Side-chain changes in a minibinder against a secondary thiamine-phosphate synthase enzyme

The target was a secondary thiamine-phosphate synthase enzyme from an Acidobacteriota bacterium. The site lay mostly on its β-strands, a largely hydrophobic surface with both ends of the modelled chain at one edge.

Target sequence: MRTKLETLSLKTEEKQQLINITSRVKEFVNSSGMKNGFIGLFSQHTTAALLISEFQNALLDDVRSFLGRIVEDELPYKHNSPEFSDCDRRNAVSHLRSLLFNNSVMLPVCAGELVLGQFQSVILAEMDGPRERKLTVQFVGE

Starting binder, 85 residues: GEDEDEDEDEDEGEGGGYISMQRFFNRAMQMYDRVEAAIRAGNPAQAQADFQEFEQFMARHANQNQNQKAFAAFLLDDLRRRMAQ

Backbone model:
Amino acid sequence: MRTKLETLSLKTEEKQQLINITSRVKEFVNSSGMKNGFIGLFSQHTTAALLISEFQNALLDDVRSFLGRIVEDELPYKHNSPEFSDCDRRNAVSHLRSLLFNNSVMLPVCAGELVLGQFQSVILAEMDGPRERKLTVQFVGE
Amino acid sequence: GEDEDEDEDEDEGEGGGYISMQRFFNRAMQMYDRVEAAIRAGNPAQAQADFQEFEQFMARHANQNQNQKAFAAFLLDDLRRRMAQ
């Protein structure tokens, strides 16, 4: 049984951005030389999250609208207030929206291929960009 | 393998009560390596004791989705095969 760990770095370009990272994850699997096992993908950030979903423009627009409805921009969040938080980014919304997704994903690898359904993509959800983001990718297998 | 990394007792960022997927992944490998080391040392009693502890860990933490269950089976079945030799 072997393990390989790398950091994937991405530069995000918008305040909120949904980025298909499936090909980056597949490249890591292919470069590992391992055929069978499991990959763990872990966000290093509290305002950048992970999801498995269809990557389709109309659905992504619906996701953005849903996030705006669930977590409203114009509320008096305590995390935005210097009386209650040392953070000066005023980004309570970014943290709260990130909580609706995953901070980690585990996926099988079989015969050197990442196992995903036909319409599944690995997506990075940037909620407080633009920023450089780092993901830990770990493969356990043979 | 990492030697005695003691991260599991310092759950300061999570508030306790559950294990993150990254911590689950890393602790599973630590327990796997412990069983493997006992096998390599030719100590079947220790290997069996460590394997039972690993099985209980997986039963507690790898029951929430199919990928966690498959990961647990993948590691446990590998060790069962090696212990049977």
């Amino acid at each position: 049984m072997r393990t390989k760990l790398e950091t994937l770095s991405l530069k995000t370009e918008e305040k909120q951005q949904l980025i298909n990272i499936t090909s980056r994850v597949k490249e890591f699997v292919n470069s590992s030389g391992m055929k069978n096992g499991f990959i763990g993908l872990f966000s290093q950030h509290t305002t950048a999250a992970l999801l498995i979903s269809e990557f389709q423009n109309a659905l992504l627009d619906d996701v953005r609208s849903f996030l705006g409805r669930i977590v409203e921009d114009e509320l008096p969040y305590k995390h935005n207030s210097p009386e209650f938080s040392d953070c000066d980014r005023r980004n309570a919304v970014s943290h709260l929206r990130s909580l609706l997704f995953n901070n980690s994903v585990m996926l099988p690898v079989c015969a050197g291929e990442l196992v995903l359904g036909q319409f599944q993509s690995v997506i990075l959800a940037e909620m407080d960009g633009p920023r450089e983001r780092k993901l830990t990718v770990q493969f356990v297998g043979e | 393998g990492e030697d005695e990394d003691e991260d599991e007792d310092e759950d300061e960022g999570e508030g306790g009560g559950y294990i993150s997927m990254q911590r689950f992944f890393n602790r599973a490998m630590q327990m796997y390596d412990r069983v493997e080391a006992a096998i390599r040392a030719g100590n079947p009693a220790q290997a069996q004791a460590d394997f039972q502890e690993f099985e209980q860990f997986m039963a507690r933490h790898a029951n929430q989705n199919q990928n966690q269950k498959a990961f647990a089976a993948f590691l446990l079945d590998d060790l069962r095969r090696r212990m049977a030799q």

Every structure and effect described here was computed, not measured.

At the start, the binder lay on the strands with its first and third helices. From helix 1, Met21 covered target Phe42 and Ser104 to Met106, while Phe25 sat among target Phe38, Phe42, Met106, Gln138 and Val140. From helix 3, Phe71 met target Phe38, Met106 and Val140, and Phe74 lay over target Met1, Gly37, Phe38 and Gly141. Each trial was made from the best design so far, called the reference, and compared with it.

In trial 1, with Gln22→Glu/Asp78→Arg, predicted binding deteriorated sharply. Binder Gln22 had rested on target Phe42, and binder Asp78 on target Met1, near the like charge of target Glu142. Arginine might have relieved that repulsion, but the variant could not be placed reliably. A carboxylate against the phenyl ring may have been costly, though the two changes could not be separated.

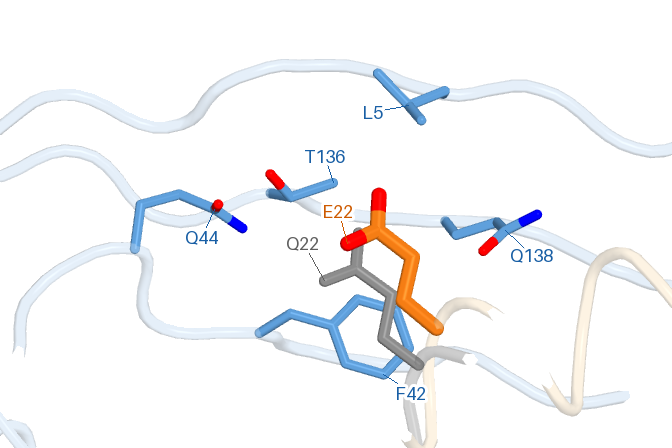
Gln22→Glu near target Phe42, Gln44 and Gln138, with the old side chain in gray, the new one in orange and target residues in blue. Here and below, any dashes link polar atoms that lie close in one sampled model; the text counts only contacts that most of the models share.

Trial 2, Phe71→Thr/Leu75→Tyr, yielded a much looser binder in the prediction. Binder Phe71 had bridged target Phe38, Met106 and Val140, while binder Leu75 touched target Met1. No dependable complex emerged. Threonine was probably too short and polar to cover that hydrophobic patch, and tyrosine may also have crowded the edge.

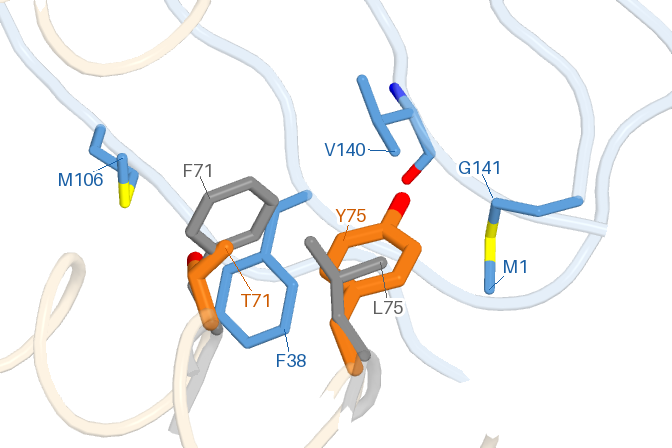
Phe71→Thr/Leu75→Tyr laid onto the reference pose, with target Met1, Phe38, Met106 and Val140.

Swapping in Gln22→Met/Phe25→Leu/Phe74→Leu/Asp78→Lys in trial 3 left a far weaker predicted binder, with no settled position on the target. The rings of binder Phe25 and Phe74 had both touched target Phe38 and together spanned much of the site. Leucine keeps the hydrophobicity but lacks the flat face, a plausible cause among four simultaneous changes.

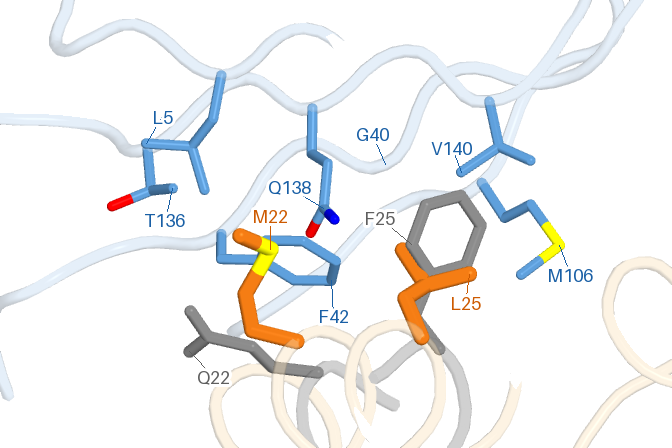
Gln22→Met/Phe25→Leu superposed on the reference pose, with target Phe42, Met106, Gln138 and Val140.

In trial 4, the computed affinity of Phe25→Asp/Phe74→Leu fell steeply. The same two rings were gone, and the docking was uncertain. In the old arrangement, aspartate would have put a charge among target Phe38, Met106 and Val140, which could offer little to replace its water.

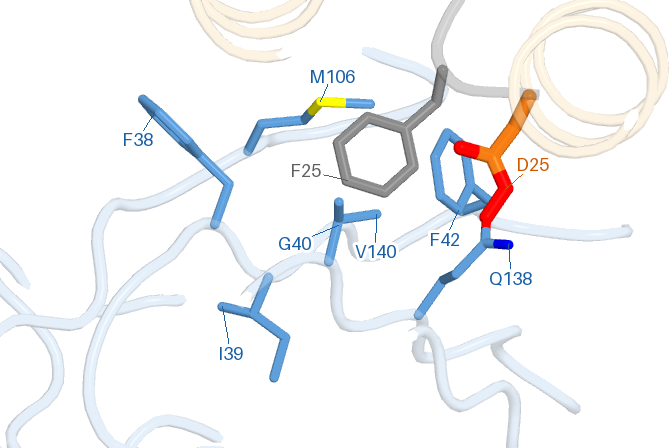
Phe25→Asp among target Phe38, Phe42, Met106, Gln138 and Val140.

With Asn26→Ser/Ala70→Pro/Phe74→Leu/Leu75→Tyr, the trial 5 binder was expected to bind much worse. Binder Asn26 had only grazed target Gln138, whereas binder Ala70 sat against target Phe38. The new contacts could not be trusted, but proline may have distorted helix 3, compounding the loss of the ring one turn along.

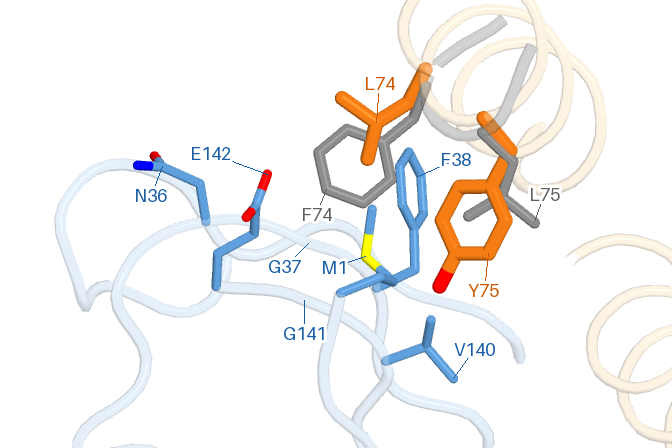
Phe74→Leu/Leu75→Tyr overlaid on the reference pose, with target Met1, Gly37, Phe38 and Gly141.

For Met21→Gly/Ala70→Arg in trial 6, modelled binding deteriorated, though less severely, and the starting design remained the reference. Glycine removed the side chain that had covered target Phe42 and Ser104 to Met106, and it also tends to loosen helices. Arginine would have brought a charge beside target Phe38. Without a reliable structure, either could have been responsible.

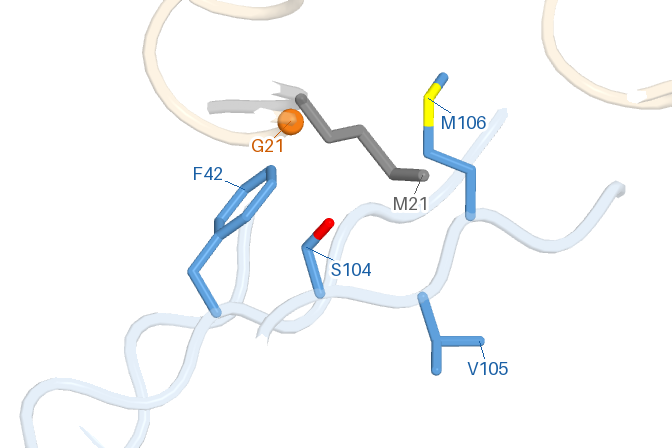
Met21→Gly opposite target Phe42, Ser104, Val105 and Met106.

Trial 7, Phe25→Trp/Asn67→Val/Ala70→Met/Asp78→Tyr, yielded a tighter predicted binder and became the reference. Binder Trp25 kept the phenylalanine's partners, extended to target Ile39 and Gly40, and hydrogen-bonded to target Gln138. A glycine in a strand leaves room above the backbone, which probably suited the larger ring.

On helix 3, Val67 gave up the asparagine's hydrogen bond to the backbone of target Met106 but added packing against target Phe38 and Leu107. Binder Met70 reached target Pro108 as well as Phe38. Binder Tyr78 hydrogen-bonded to the backbone of target Met1, and the repulsion with target Glu142 was gone. Although binder Met21 lost touch with target Phe42, the broader coverage apparently paid off, with no single change isolated as the cause.

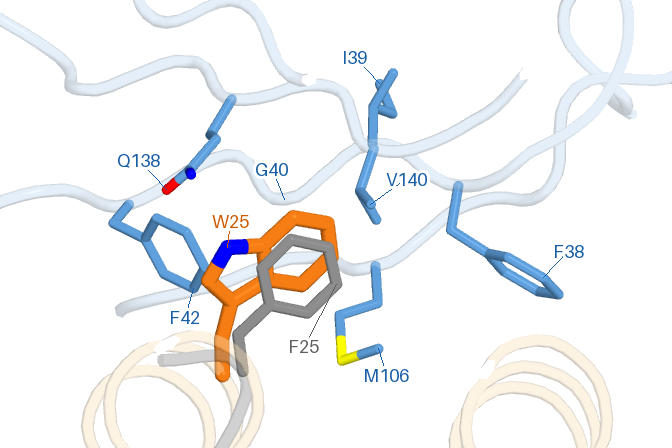
Phe25→Trp over target Phe38, Ile39, Gly40, Phe42 and Gln138.

Introducing Met29→Gly/Phe74→Thr in trial 8 left the binder much weaker in the prediction. Binder Met29 had covered target Val140, and binder Phe74 had lain across target Gly37 and Gly141. No convincing arrangement was found, consistent with stripping hydrophobic bulk from both helices at once.

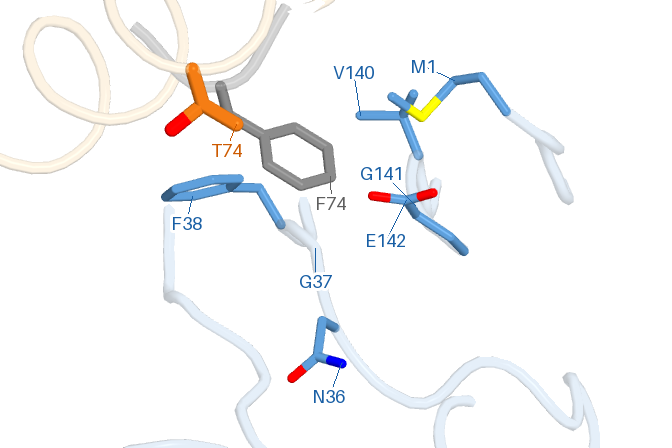
Phe74→Thr placed on the reference pose, with target Met1, Gly37, Phe38 and Gly141.

In trial 9, the predicted affinity of Phe71→Leu/Arg81→Ala decreased greatly, and the binder's placement became doubtful. Binder Arg81 had only brushed target Glu142, so suspicion fell more on the loss of the ring against target Phe38, Met106 and Val140. Losing the positive charge may still have contributed.

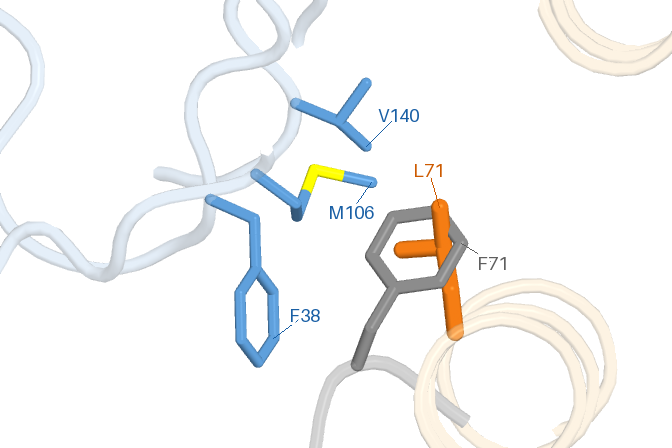
Phe71→Leu beside target Phe38, Met106 and Val140.

With Glu6→Trp/Phe24→Leu, the trial 10 binder was expected to bind about equally well, and the changes were not kept. Binder position 6, in a loop, skimmed target Gln44 with either side chain. Binder Leu24 lost the phenylalanine's contact with target Met106, while binder Phe74 picked up target Asn36. The ring at position 24 thus seemed peripheral.

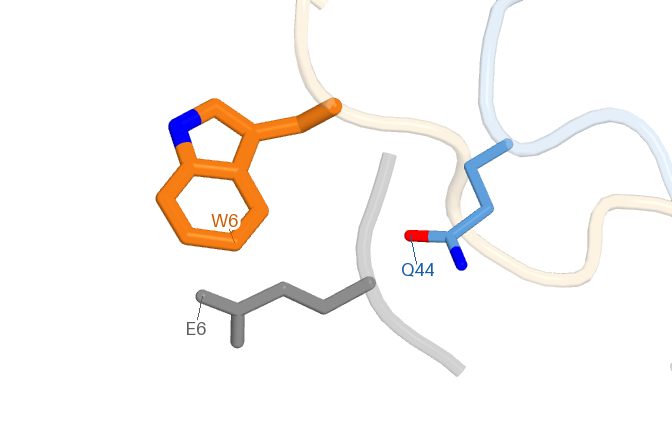
Glu6→Trp near target Gln44, with the old binder laid onto the new pose.

For Met21→His/Leu75→Ile in trial 11, computed binding deteriorated badly, leaving no credible complex. Binder Met21 had run along target Ser104, Val105 and Met106, where a rigid, polar imidazole may have fitted poorly. Binder Leu75 had hardly reached the target in this reference, but β-branched isoleucine could have disturbed its helix.

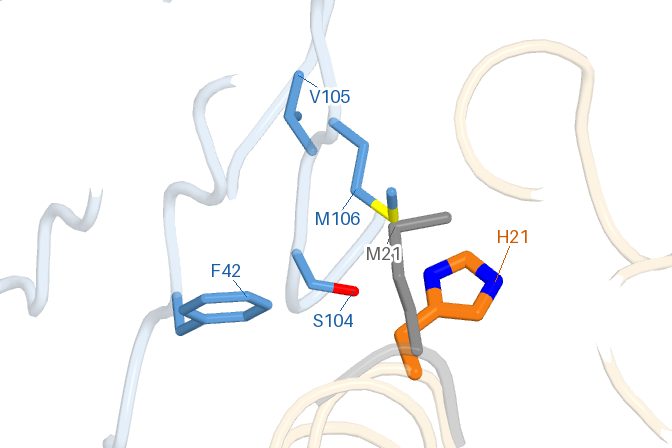
Met21→His superposed on the reference pose, with target Phe42, Ser104, Val105 and Met106.

Trial 12, Glu6→Tyr/Asp7→Tyr/Phe74→Arg/Arg81→His, yielded a far looser binder in the model. The two loop residues had made only glancing contact with target Gln44, as had binder Arg81 with target Glu142. The variant's orientation was unresolved, but the likeliest cause was a charge replacing the ring between target Met1 and Phe38.

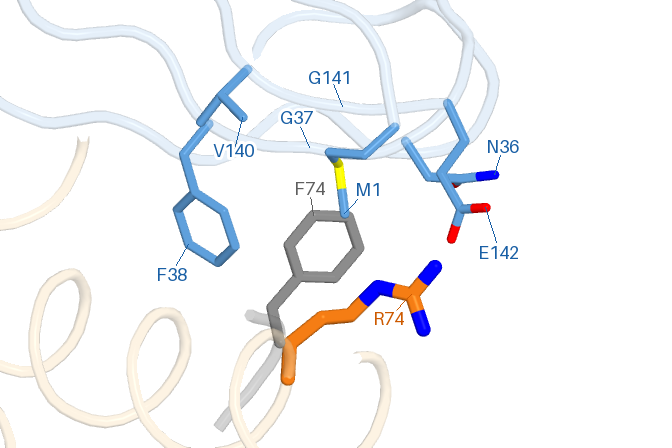
Phe74→Arg laid onto the reference pose, with target Met1, Phe38, Gly141 and Glu142.

Swapping in Gly1→Gln/Asn26→His/Tyr32→Ile/Phe71→Ile in trial 13 left a much weaker predicted binder that could not be docked with confidence. Binder Gly1 and Asn26 had made little or no contact, while binder Tyr32 had leaned on target Met1. Like threonine and leucine before it, isoleucine at binder position 71 may have failed to span target Phe38 and Met106.

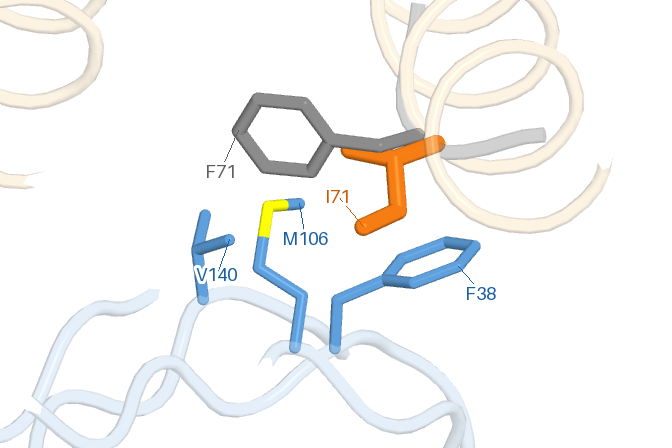
Phe71→Ile overlaid on the reference pose, with target Phe38, Met106 and Val140.

In trial 14, the modelled affinity of Met29→Leu/Phe74→Lys dropped heavily. Leucine was a conservative exchange against target Val140, whereas lysine put a flexible, charged chain where a ring had covered target Gly37 and Gly141. No trustworthy contacts remained to inspect, but any attraction to nearby target Glu142 apparently did not compensate.

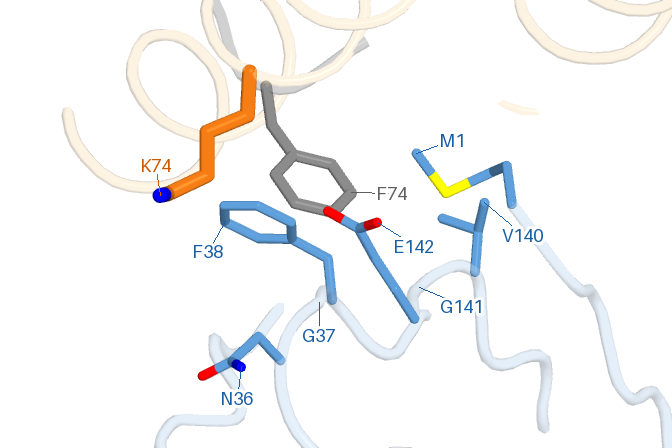
Phe74→Lys placed on the reference pose, with target Gly37, Phe38, Gly141 and Glu142.

With Gln22→Met/Tyr32→Glu, the trial 15 binder was expected to bind better, and it became the reference. Binder Met22 gave up the glutamine's hydrogen bond to target Gln44 but stayed on target Phe42, an aromatic partner that generally suits a thioether. Binder Glu32 still touched target Met1. Elsewhere, binder Glu36 gained a hydrogen bond to the backbone of target Met1, binder Phe74 reached target Asn36, and binder Phe71 lost target Val140. Either change could have carried the gain, but the result suggested that Gln22→Met had not been the main trouble in trial 3.

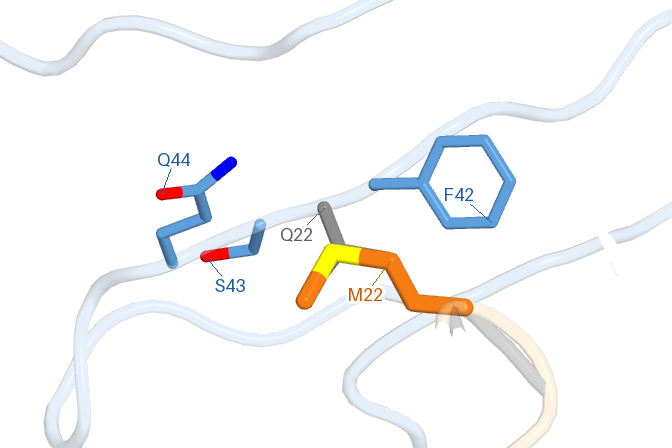
Gln22→Met beside target Phe42, Ser43 and Gln44.

For Met22→Ser/Arg81→Val in trial 16, predicted binding deteriorated greatly, and the complex was ill defined. Serine was probably too short to cover target Phe42. In this reference, binder Arg81 formed a salt bridge with target Glu142, which valine could not make, so both ends of the interface stood to lose.

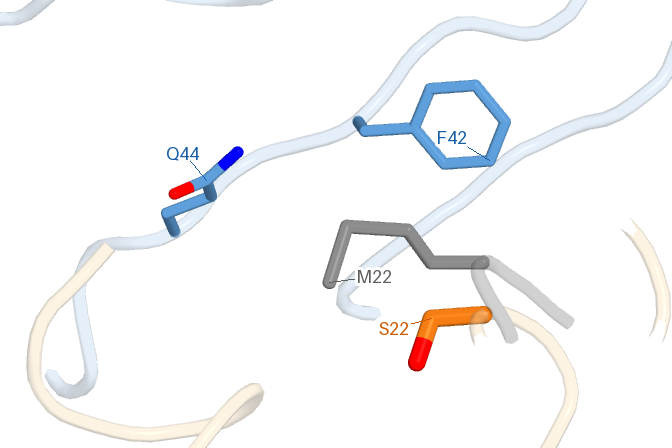
Met22→Ser superposed on the reference pose, with target Phe42 and Gln44.

Trial 17, Met21→Leu/Met29→Leu, yielded a tighter binder in the prediction and was carried forward. Binder Leu21 still lay along target Ser104, Val105 and Met106, and binder Leu29 on target Val140, so the contacts did not explain the gain. Leucine has fewer rotatable bonds and may have cost less to order. The result also pointed to Phe74→Lys as the likelier culprit in trial 14.

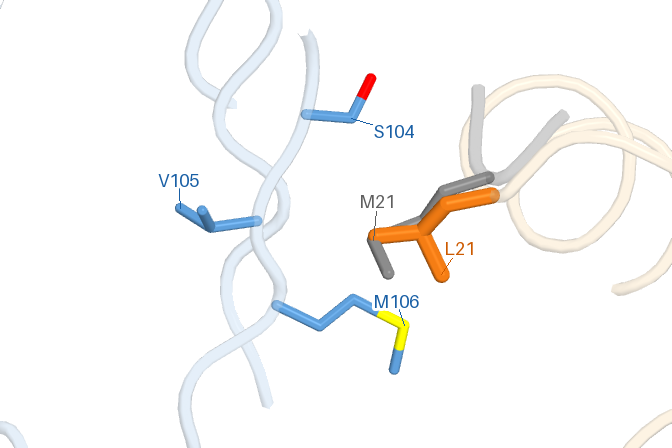
Met21→Leu against target Ser104, Val105 and Met106.

Introducing Arg40→Asn/Glu53→Arg in trial 18 left a binder of about equal predicted strength, and the reference stood. Neither position, on binder helices 1 and 2 respectively, held a steady contact with the target before or after, which probably explained the indifference to their charge.

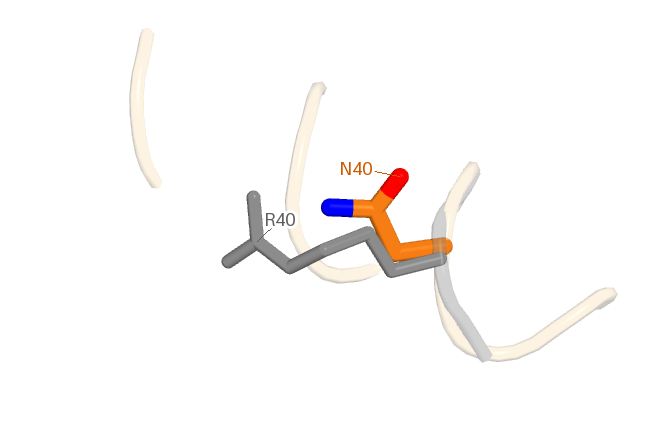
Arg40→Asn on the binder, with no target residue close enough to be drawn.

The best design was that of trial 17, carrying Met21→Leu/Gln22→Met/Phe25→Trp/Met29→Leu/Tyr32→Glu/Asn67→Val/Ala70→Met/Asp78→Tyr. It was predicted to bind far better than the start, with a confidently modelled interface.

Final sequence: GEDEDEDEDEDEGEGGGYISLMRFWNRALQMEDRVEAAIRAGNPAQAQADFQEFEQFMARHANQNQVQKMFAAFLLDYLRRRMAQ

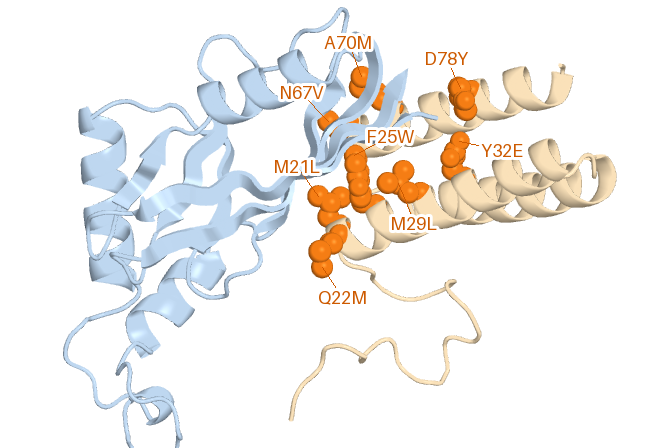
The whole final complex, with the target in pale blue, the binder in pale orange and side chains that differ from the start as orange spheres.

The predictions favored an aromatic core around target Phe38: binder Trp25 over target Gly40 with a hydrogen bond to target Gln138, binder Phe71 against target Met106, and binder Phe74 across target Gly37 and Gly141. Around that core they favored nonpolar side chains, with binder Leu21 along target Ser104 to Met106, binder Met22 on target Phe42, binder Leu29 on target Val140, and binder Val67 and Met70 at target Pro108. Other polar contacts belonged at the rim, where binder Glu36 and Tyr78 engaged the backbone of target Met1 and binder Arg81 paired with target Glu142.

They disfavored every variant that replaced binder Phe71 or Phe74 or removed the ring at position 25, even with leucine. Small or polar replacements at binder positions 21 and 22, glycine at 29, and proline or arginine at 70 also looked best avoided. Because the changes always came in groups, these preferences remained inferences from the pattern across trials.